Designing a minibinder against PhaE

The target is the poly(3-hydroxyalkanoate) polymerase subunit PhaE from Methanobrevibacter, possibly a single domain of it: MDGRLDIDSFEKAINGLNKNLYDVGALFQANMPLLASEASQAAKENCVNKMADRVDERLDSFRENYGYYNDFYEKLKENVKNDTIENPEEYDVFLEHASNTFPKYIDELGQTIDSLSGIPIRTEKFDSTMRELGSIIENFRFDFKRTLTVADVYKVQKEMKSQE

The starting binder has 74 residues: SRRRKRRVILAYLRSDEFWDRYFDGPEARAYQRRQSSPGAIAVKLERFAEIVLESDEDMTADEIVALLERLIEE

Predicted complex (target, then binder):
Amino acid sequence: MDGRLDIDSFEKAINGLNKNLYDVGALFQANMPLLASEASQAAKENCVNKMADRVDERLDSFRENYGYYNDFYEKLKENVKNDTIENPEEYDVFLEHASNTFPKYIDELGQTIDSLSGIPIRTEKFDSTMRELGSIIENFRFDFKRTLTVADVYKVQKEMKSQE
Amino acid sequence: SRRRKRRVILAYLRSDEFWDRYFDGPEARAYQRRQSSPGAIAVKLERFAEIVLESDEDMTADEIVALLERLIEE
């Protein structure tokens, strides 16, 4: 069992996920003026279908970065359970950075999605893509919360051990 | 007794039962969704460890774990 946490891989995963969230949000914001305009229903439907295509192109990047994140989480959990972490201070610094950026991008994308739900545009392709993206966002939200909680459990364990 | 209580709590926090119940088991997602804030488990653990360690009561290992689980799940 290797007790050295790979901070560079964790940083890559978080930065990649932040970029994915930002890029999708920017895509949605760039198309919002047309969707809110007096453009025809057909033009708006074409717009959301093209937006769905652009999100679909990014889903592999979401999945790849999520995979790196999961690998890190499993290693962190195992090292906390076995009390074998060798570089806790480096991990704590990067986790604080991630907690200042990741929720922001998730919240911004969520607000943009909420704005889109008020526009009376329905295509099966766009709805399907939005359901998949929503599931990805909820998984990110849960898993990042879980990682923060693991870090806090580690601090409780260390405090209790030091009081011997 | 305080040192023994501390060892019991630490052993539980490292156990598969704890991690499966609150982090990785089939009901962990449902539990986490019910919590009002991120890290609620850790805050509850700190508070409950203080309560157990400050108590004068002589508690068995099973009683300590049951109390912690009850308080975590509130």

The site is largely helical. Binder helix 1 lies against target Q157, M160 and Q163. Helix 2 sets aromatic side chains on target V80, V150 and V153, and pairs its aspartates with the surrounding K77, K81 and R146. Helix 3 meets the target around F142, and helix 4 at T149 and D152.

All structures and effects on binding are computed, not measured, and rest on the scoring of predicted interfaces. Each design is made from, and compared with, the parent, meaning the best design so far. Mutations are always in the binder.

Design 1. W19->R replaces a helix 2 tryptophan that rests against target K77, V80, K81, V150 and V153. The design ranks far worse than the parent, and no reliable placement on the target emerges. Arginine probably fails to cover the three valines as the indole ring does, while bringing a positive charge between two lysines.

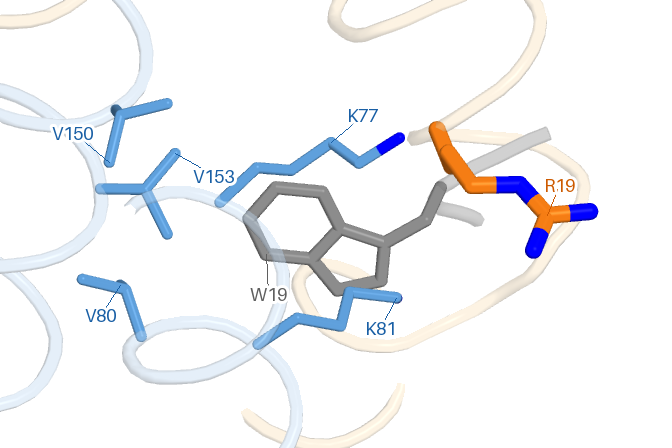
W19->R, with the old side chain in gray, the new one in orange, and target K77, V80, K81, V150 and V153 in blue. The close-ups each come from a single predicted structure, whose polar contacts are dashed; the description keeps to bonds found in a majority of the models.

Design 2. W19->Q changes the same tryptophan, and R29->H changes a helix 3 arginine that lies on target F142. The pair scores far below the parent, and the modelled complex is too uncertain to give contacts. Although the mutations are not separated, the result suggests that losing the large ring is costly even when no charge takes its place.

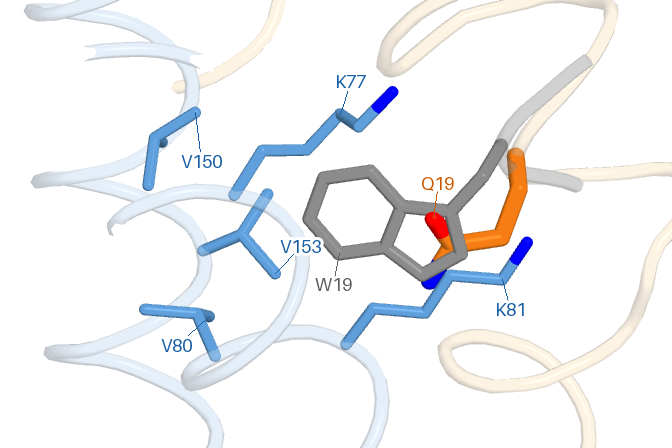
W19->Q among target K77, V80, K81, V150 and V153.

Design 3. R6->L alters a helix 1 arginine that touches target M160 and Q163 and hydrogen-bonds to the Q163 backbone. This design is predicted to bind more tightly and becomes the parent. Leucine keeps both neighbours and adds target E164, while binder R2 now hydrogen-bonds to Q163. Farther off, binder R33 loses its salt bridge to target E138. A nonpolar side chain plausibly suits the methionine, with R2 taking over the polar role.

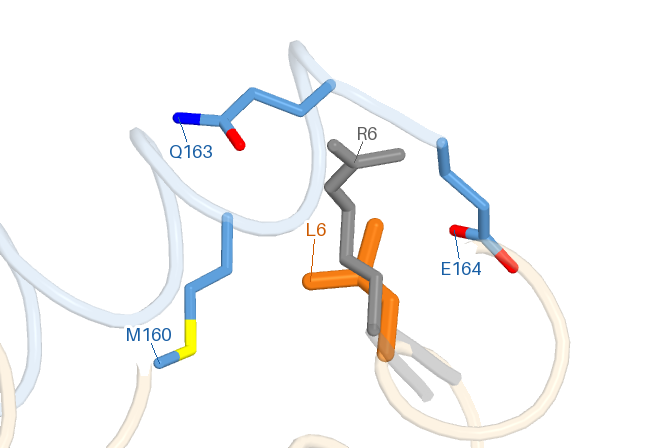
R6->L beside target M160, Q163 and E164.

Design 4. L6->V shortens the leucine on target M160, Q163 and E164, and L10->Y replaces its neighbour one turn along, which touches Q157, M160 and K161. The ranking hardly moves, so the parent stays. Valine reaches only M160. Tyrosine keeps Q157 and K161 and hydrogen-bonds to target D83, while binder R14 trades its D83 salt bridge for hydrogen bonds to the target backbone at K81 and N82. Gains and losses appear to cancel.

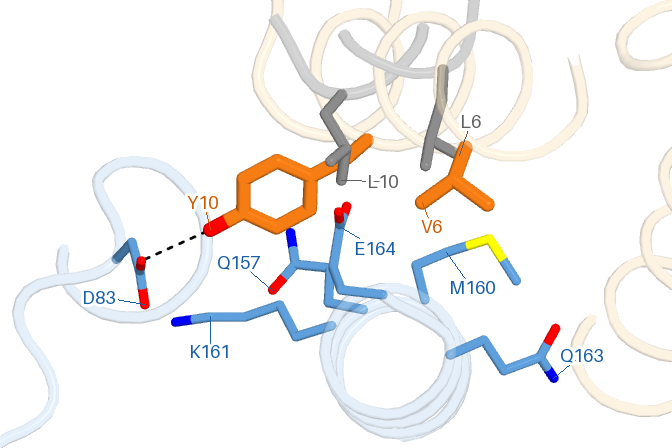
L10->Y and L6->V with target D83, Q157, M160, K161, Q163 and E164.

Design 5. F23->Q removes a helix 2 ring from target T149, V150 and V153, and I41->A trims a helix 4 contact with T149. The design scores about level with the parent and is not kept. The binder shifts, Q23 hydrogen-bonds to T149 and the backbone of target R146, and A41 has no lasting contact. New polar pairings, including a salt bridge from binder R2 to target E159, may offset the lost packing.

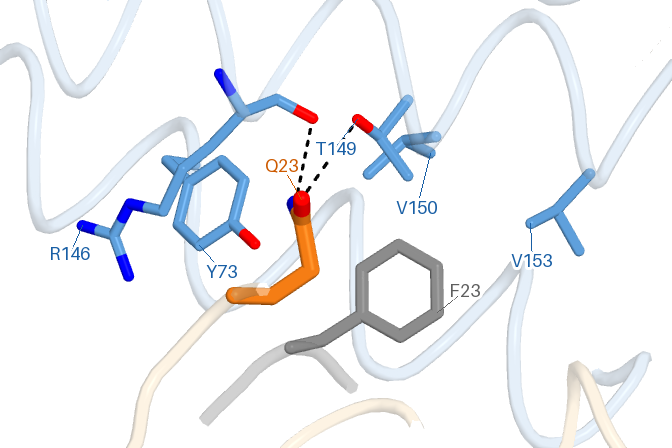
F23->Q with target Y73, R146, T149, V150 and V153.

Design 6. G39->R puts a long side chain on a loop residue that only grazes target D152. Predicted binding is essentially unchanged, and the parent stands. The arginine forms a salt bridge with D152, but the cost of ordering and desolvating it may use up the benefit.

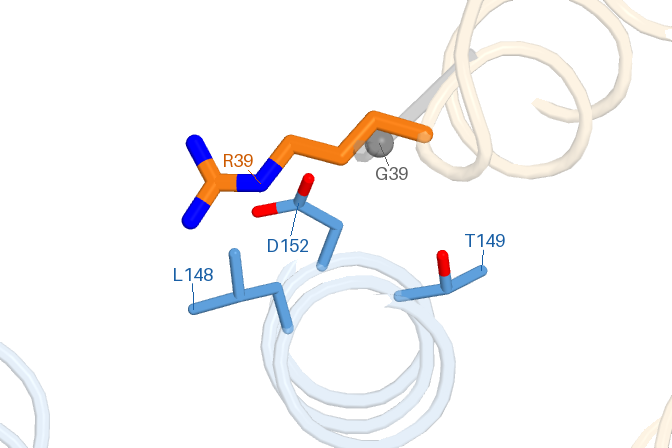
G39->R near target L148, T149 and D152.

Design 7. L10->A cuts back the helix 1 leucine on target Q157, M160 and K161. It ranks alongside the parent, which is retained. Alanine just brushes M160, and the backbone of binder A42 gains a hydrogen bond to target D152. Despite its several neighbours, L10 seems to contribute little that is indispensable.

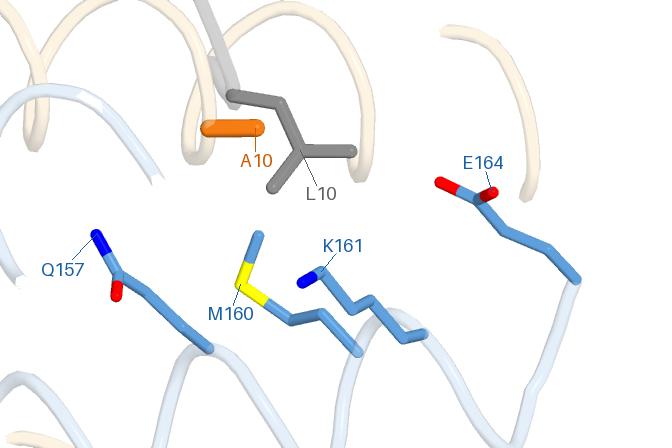
L10->A with target Q157, M160, K161 and E164.

Design 8. I41->F enlarges the helix 4 residue that touches target T149. The design ranks better and is the new parent. Phenylalanine spreads across target T149, D152 and V153, the backbones of binder F41 and A42 hydrogen-bond to D152, and binder A28 meets target F142. The broader side chain probably seats this end of helix 4 more snugly.

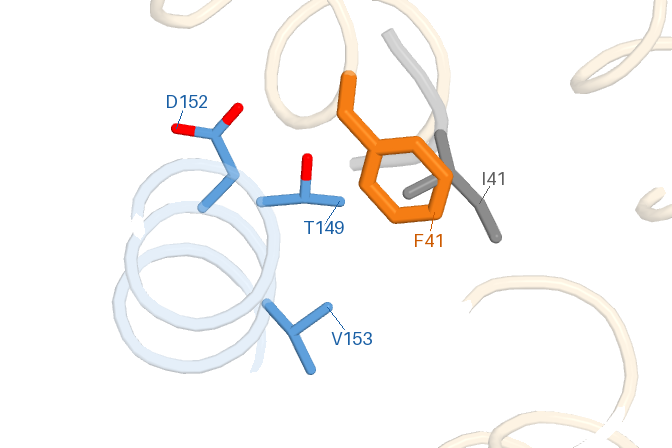
I41->F against target T149, D152 and V153.

Design 9. Q32->D replaces a helix 3 glutamine that lies along target F142, K145 and R146 and hydrogen-bonds to T149. The mutant is predicted to bind more weakly. Aspartate gains a salt bridge to K145 but gives up R146 and T149, and binder F41 loses its hold on target D152. Glutamine's reach and its ability to donate a hydrogen bond seem worth more here than a complementary charge.

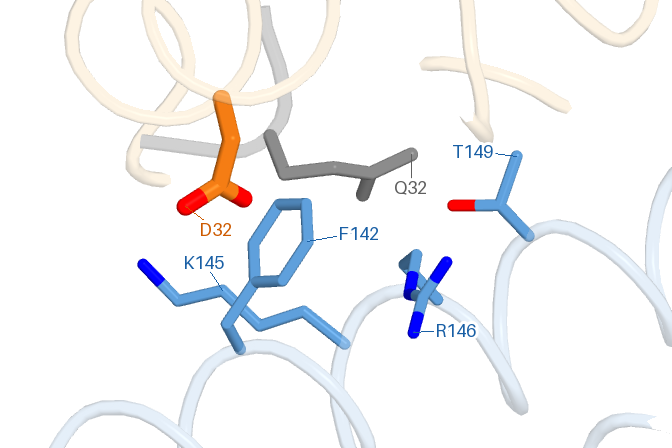
Q32->D with target F142, K145, R146 and T149.

Design 10. L10->V shrinks the leucine on target Q157, M160 and K161, while R29->M replaces an arginine that lies on target F142 and hydrogen-bonds to N139. Together they score below the parent. V10 retains only M160, and M29 only F142. Since position 10 tolerates alanine, the lost N139 bond is a plausible cause, though valine's poor fit to a helix could also contribute.

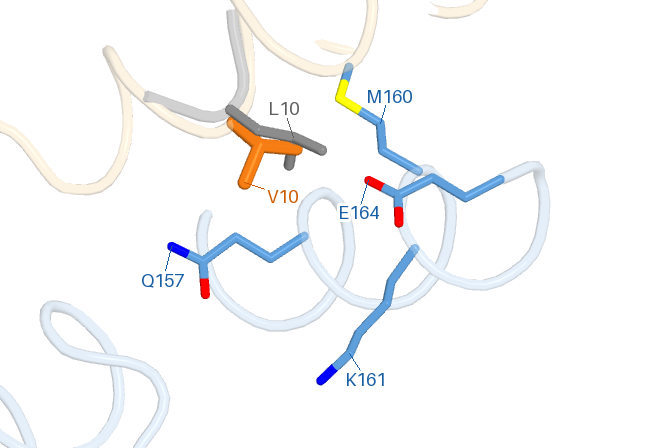
L10->V beside target Q157, M160, K161 and E164.

Design 11. L13->S changes a helix 1 leucine in slight contact with target V156, Q157 and M160, and D16->W changes the helix 2 aspartate paired with target K81. The result ranks worse. Serine hydrogen-bonds to Q157, but tryptophan finds no stable partner, and binder L6 leaves target E164. Loss of the K81 salt bridge may be responsible, although neither mutation is tested alone.

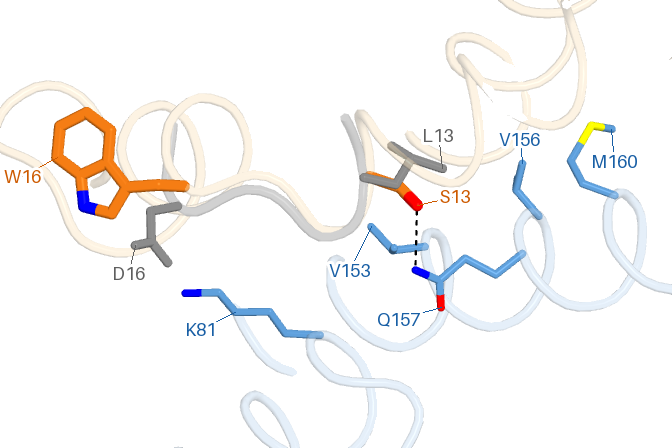
L13->S and D16->W with target K81, V153, V156, Q157 and M160.

Design 12. R29->V replaces the arginine at target N139 and F142, and A42->L enlarges a helix 4 alanine that touches target D152 and bonds to it through its backbone. This design scores above the parent, and both mutations are carried forward. L42 keeps D152 and reaches target K155, while V29 keeps only F142. Binder L13, R33 and L45 gain contacts with target V156, F142 and D152, respectively. The wider packing apparently outweighs the loss of polar bonds to target N139 and R146.

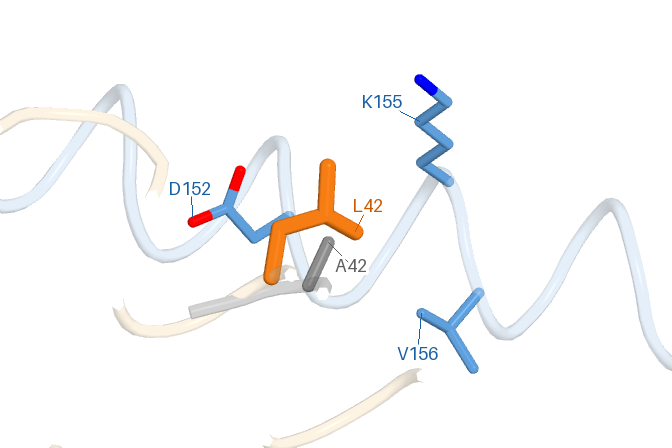
A42->L near target D152, K155 and V156.

Design 13. R2->N alters the arginine bonded to target Q163, W19->K the tryptophan on target K77, V80, K81, V150 and V153, and V29->I the valine on F142. Predicted binding is far weaker, with no dependable arrangement of the complex. W19->K is the likeliest cause, since it resembles design 1 in exchanging the ring for a positive charge.

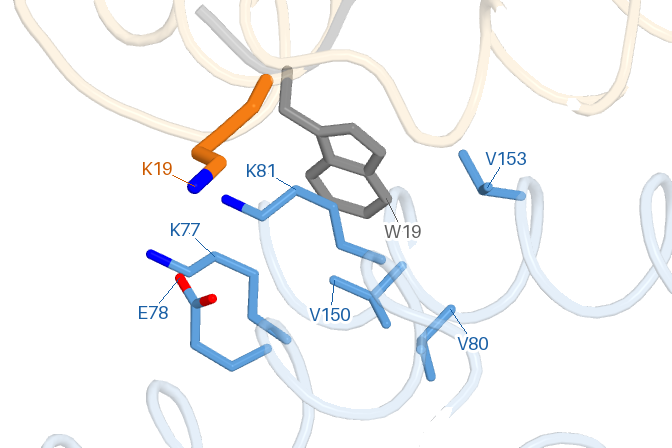
W19->K among target K77, E78, V80, K81, V150 and V153.

Design 14. D24->P replaces a helix 2 aspartate paired with target K77, and E46->I a helix 4 glutamate that skims target V156. The design ranks worse than the parent. The backbone of P24 hydrogen-bonds to target R146, I46 still only skims V156, and binder P38 parts from target P103. The missing salt bridge and proline's constraint on the helix are both possible causes.

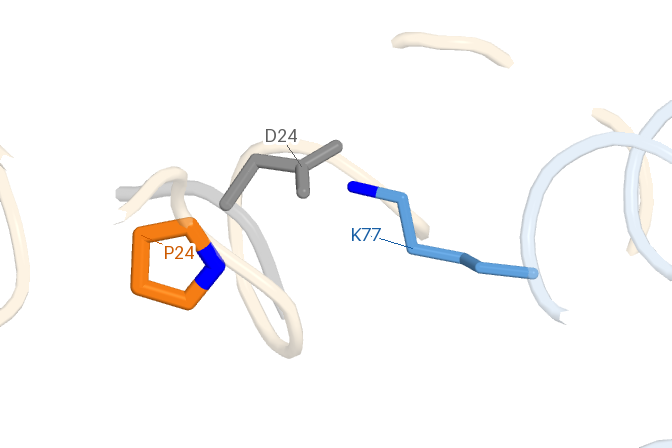
D24->P beside target K77.

Design 15. D24->N neutralizes the partner of target K77, R33->K alters a helix 3 contact with target F142, and L53->E puts a charge where helix 4 touches target M160. The combination scores far below the parent. N24 holds K77 by a hydrogen bond alone, K33 and E53 merely graze target K145 and Q163, and helix 1 loses contacts too. Weakening three separate parts of the interface probably adds up, but the shares are unknown.

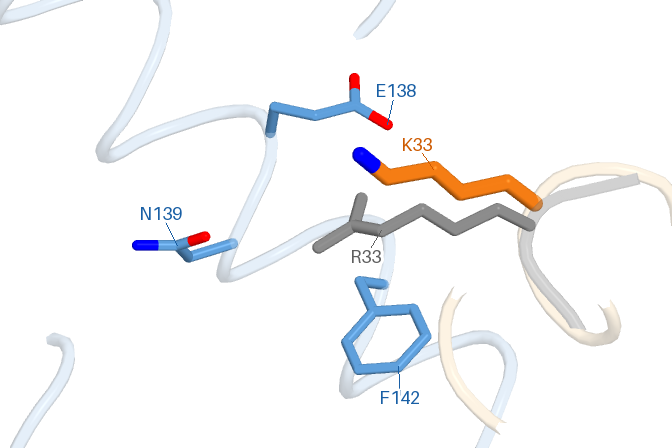
R33->K with target E138, N139 and F142.

Design 16. L6->V shortens the leucine on target M160, Q163 and E164, and F41->I removes the ring on target T149. The design ranks far worse. V6 loses Q163 and I41 still touches T149, while binder P38 and L45 lose target P103 and D152. These modest changes do not fully explain so large a drop. Designs 4 and 8 point toward the loss of F41 as the greater cost.

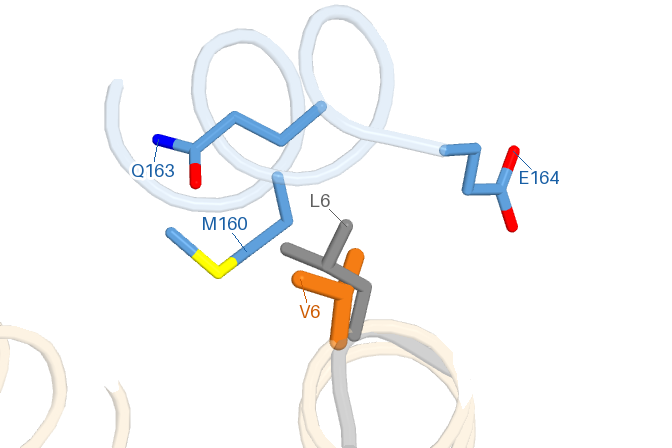
L6->V next to target M160, Q163 and E164.

Design 17. D16->Y replaces the aspartate paired with target K81, and R33->L the arginine on target F142. This pair is predicted to bind far more weakly. Neither new side chain holds a contact, and the binder shifts, with R2 and L6 moving from target Q163 to E159. As in design 11, an aromatic residue at position 16 seems a poor substitute for the salt bridge, though R33->L may share the blame.

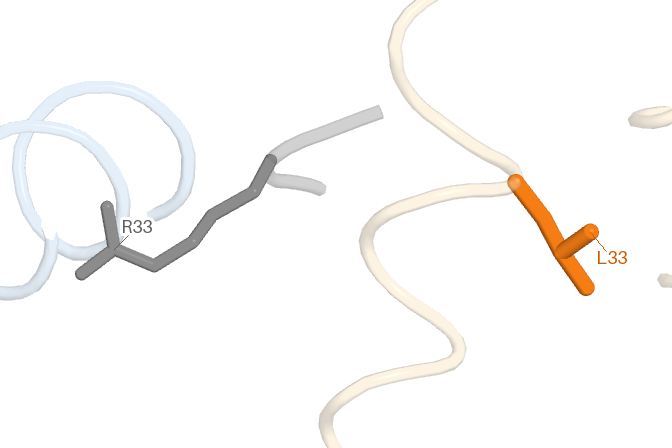
R33->L, with the old binder laid onto the new pose and no target residue near enough to draw.

Design 18. L6->R restores arginine at target M160, Q163 and E164, V29->R restores it at F142, and Y31->F removes the hydroxyl from a helix 3 tyrosine with no steady partner. The design ranks better and replaces the parent. R6 takes over from binder R2 in bonding to Q163, R29 regains target N139, and F31 lightly touches T149. Binder F23 and D24 renew their bonds to target R146, as does Q32 to T149. This recovered polar network may explain the gain, but no single mutation can be credited, particularly as leucine outranks arginine at position 6 in design 3.

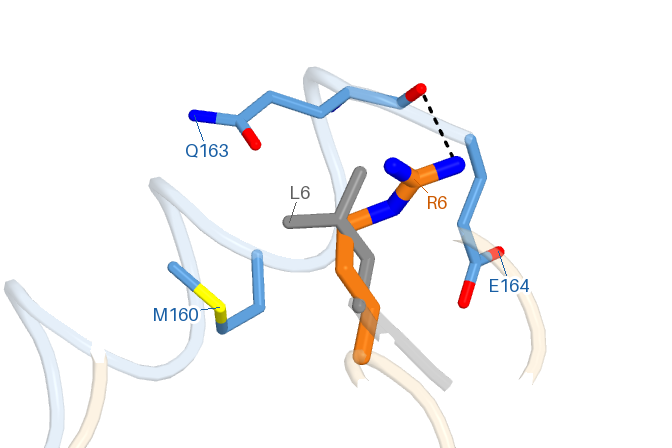
L6->R beside target M160, Q163 and E164.

The best design overall is design 18: SRRRKRRVILAYLRSDEFWDRYFDGPEARAFQRRQSSPGAFLVKLERFAEIVLESDEDMTADEIVALLERLIEE

It ranks far better than the start, and its interface is predicted with confidence. The net mutations are Y31->F, I41->F and A42->L.

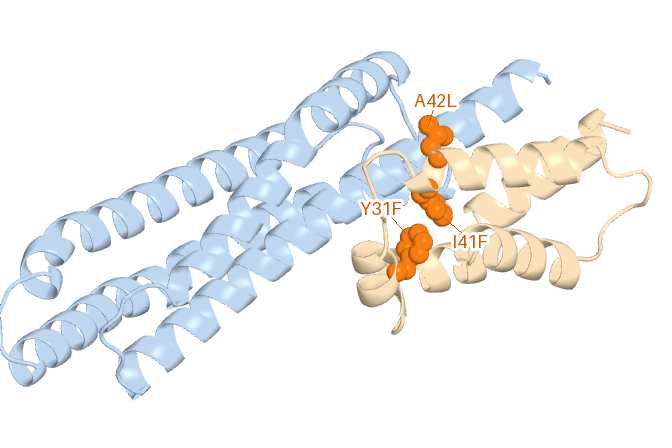
The whole final complex, with the target in pale blue, the binder in pale orange, and side chains that differ from the start as orange spheres.

The predictions favor, above all, tryptophan at binder position 19, covering target V80, V150 and V153 between K77 and K81. They also favor large nonpolar side chains on helix 4: phenylalanine at 41 against target T149 and D152 and, on less direct evidence, leucine at 42 reaching K155. Around this core they prefer glutamine to aspartate at 32. Designs with several mutations suggest keeping aspartates at 16 and 24 for the target's basic residues, arginines at 29 and 33 on helix 3, and leucine at 53 on target M160. Position 6 accepts leucine or arginine, and position 10 tolerates alanine.

The changes to avoid are polar or charged replacements for W19 and, probably, aromatic residues at 16, proline at 24 and a smaller side chain at 41. A new salt bridge is not enough in itself, since those made to target K145 and D152 bring no predicted gain in binding.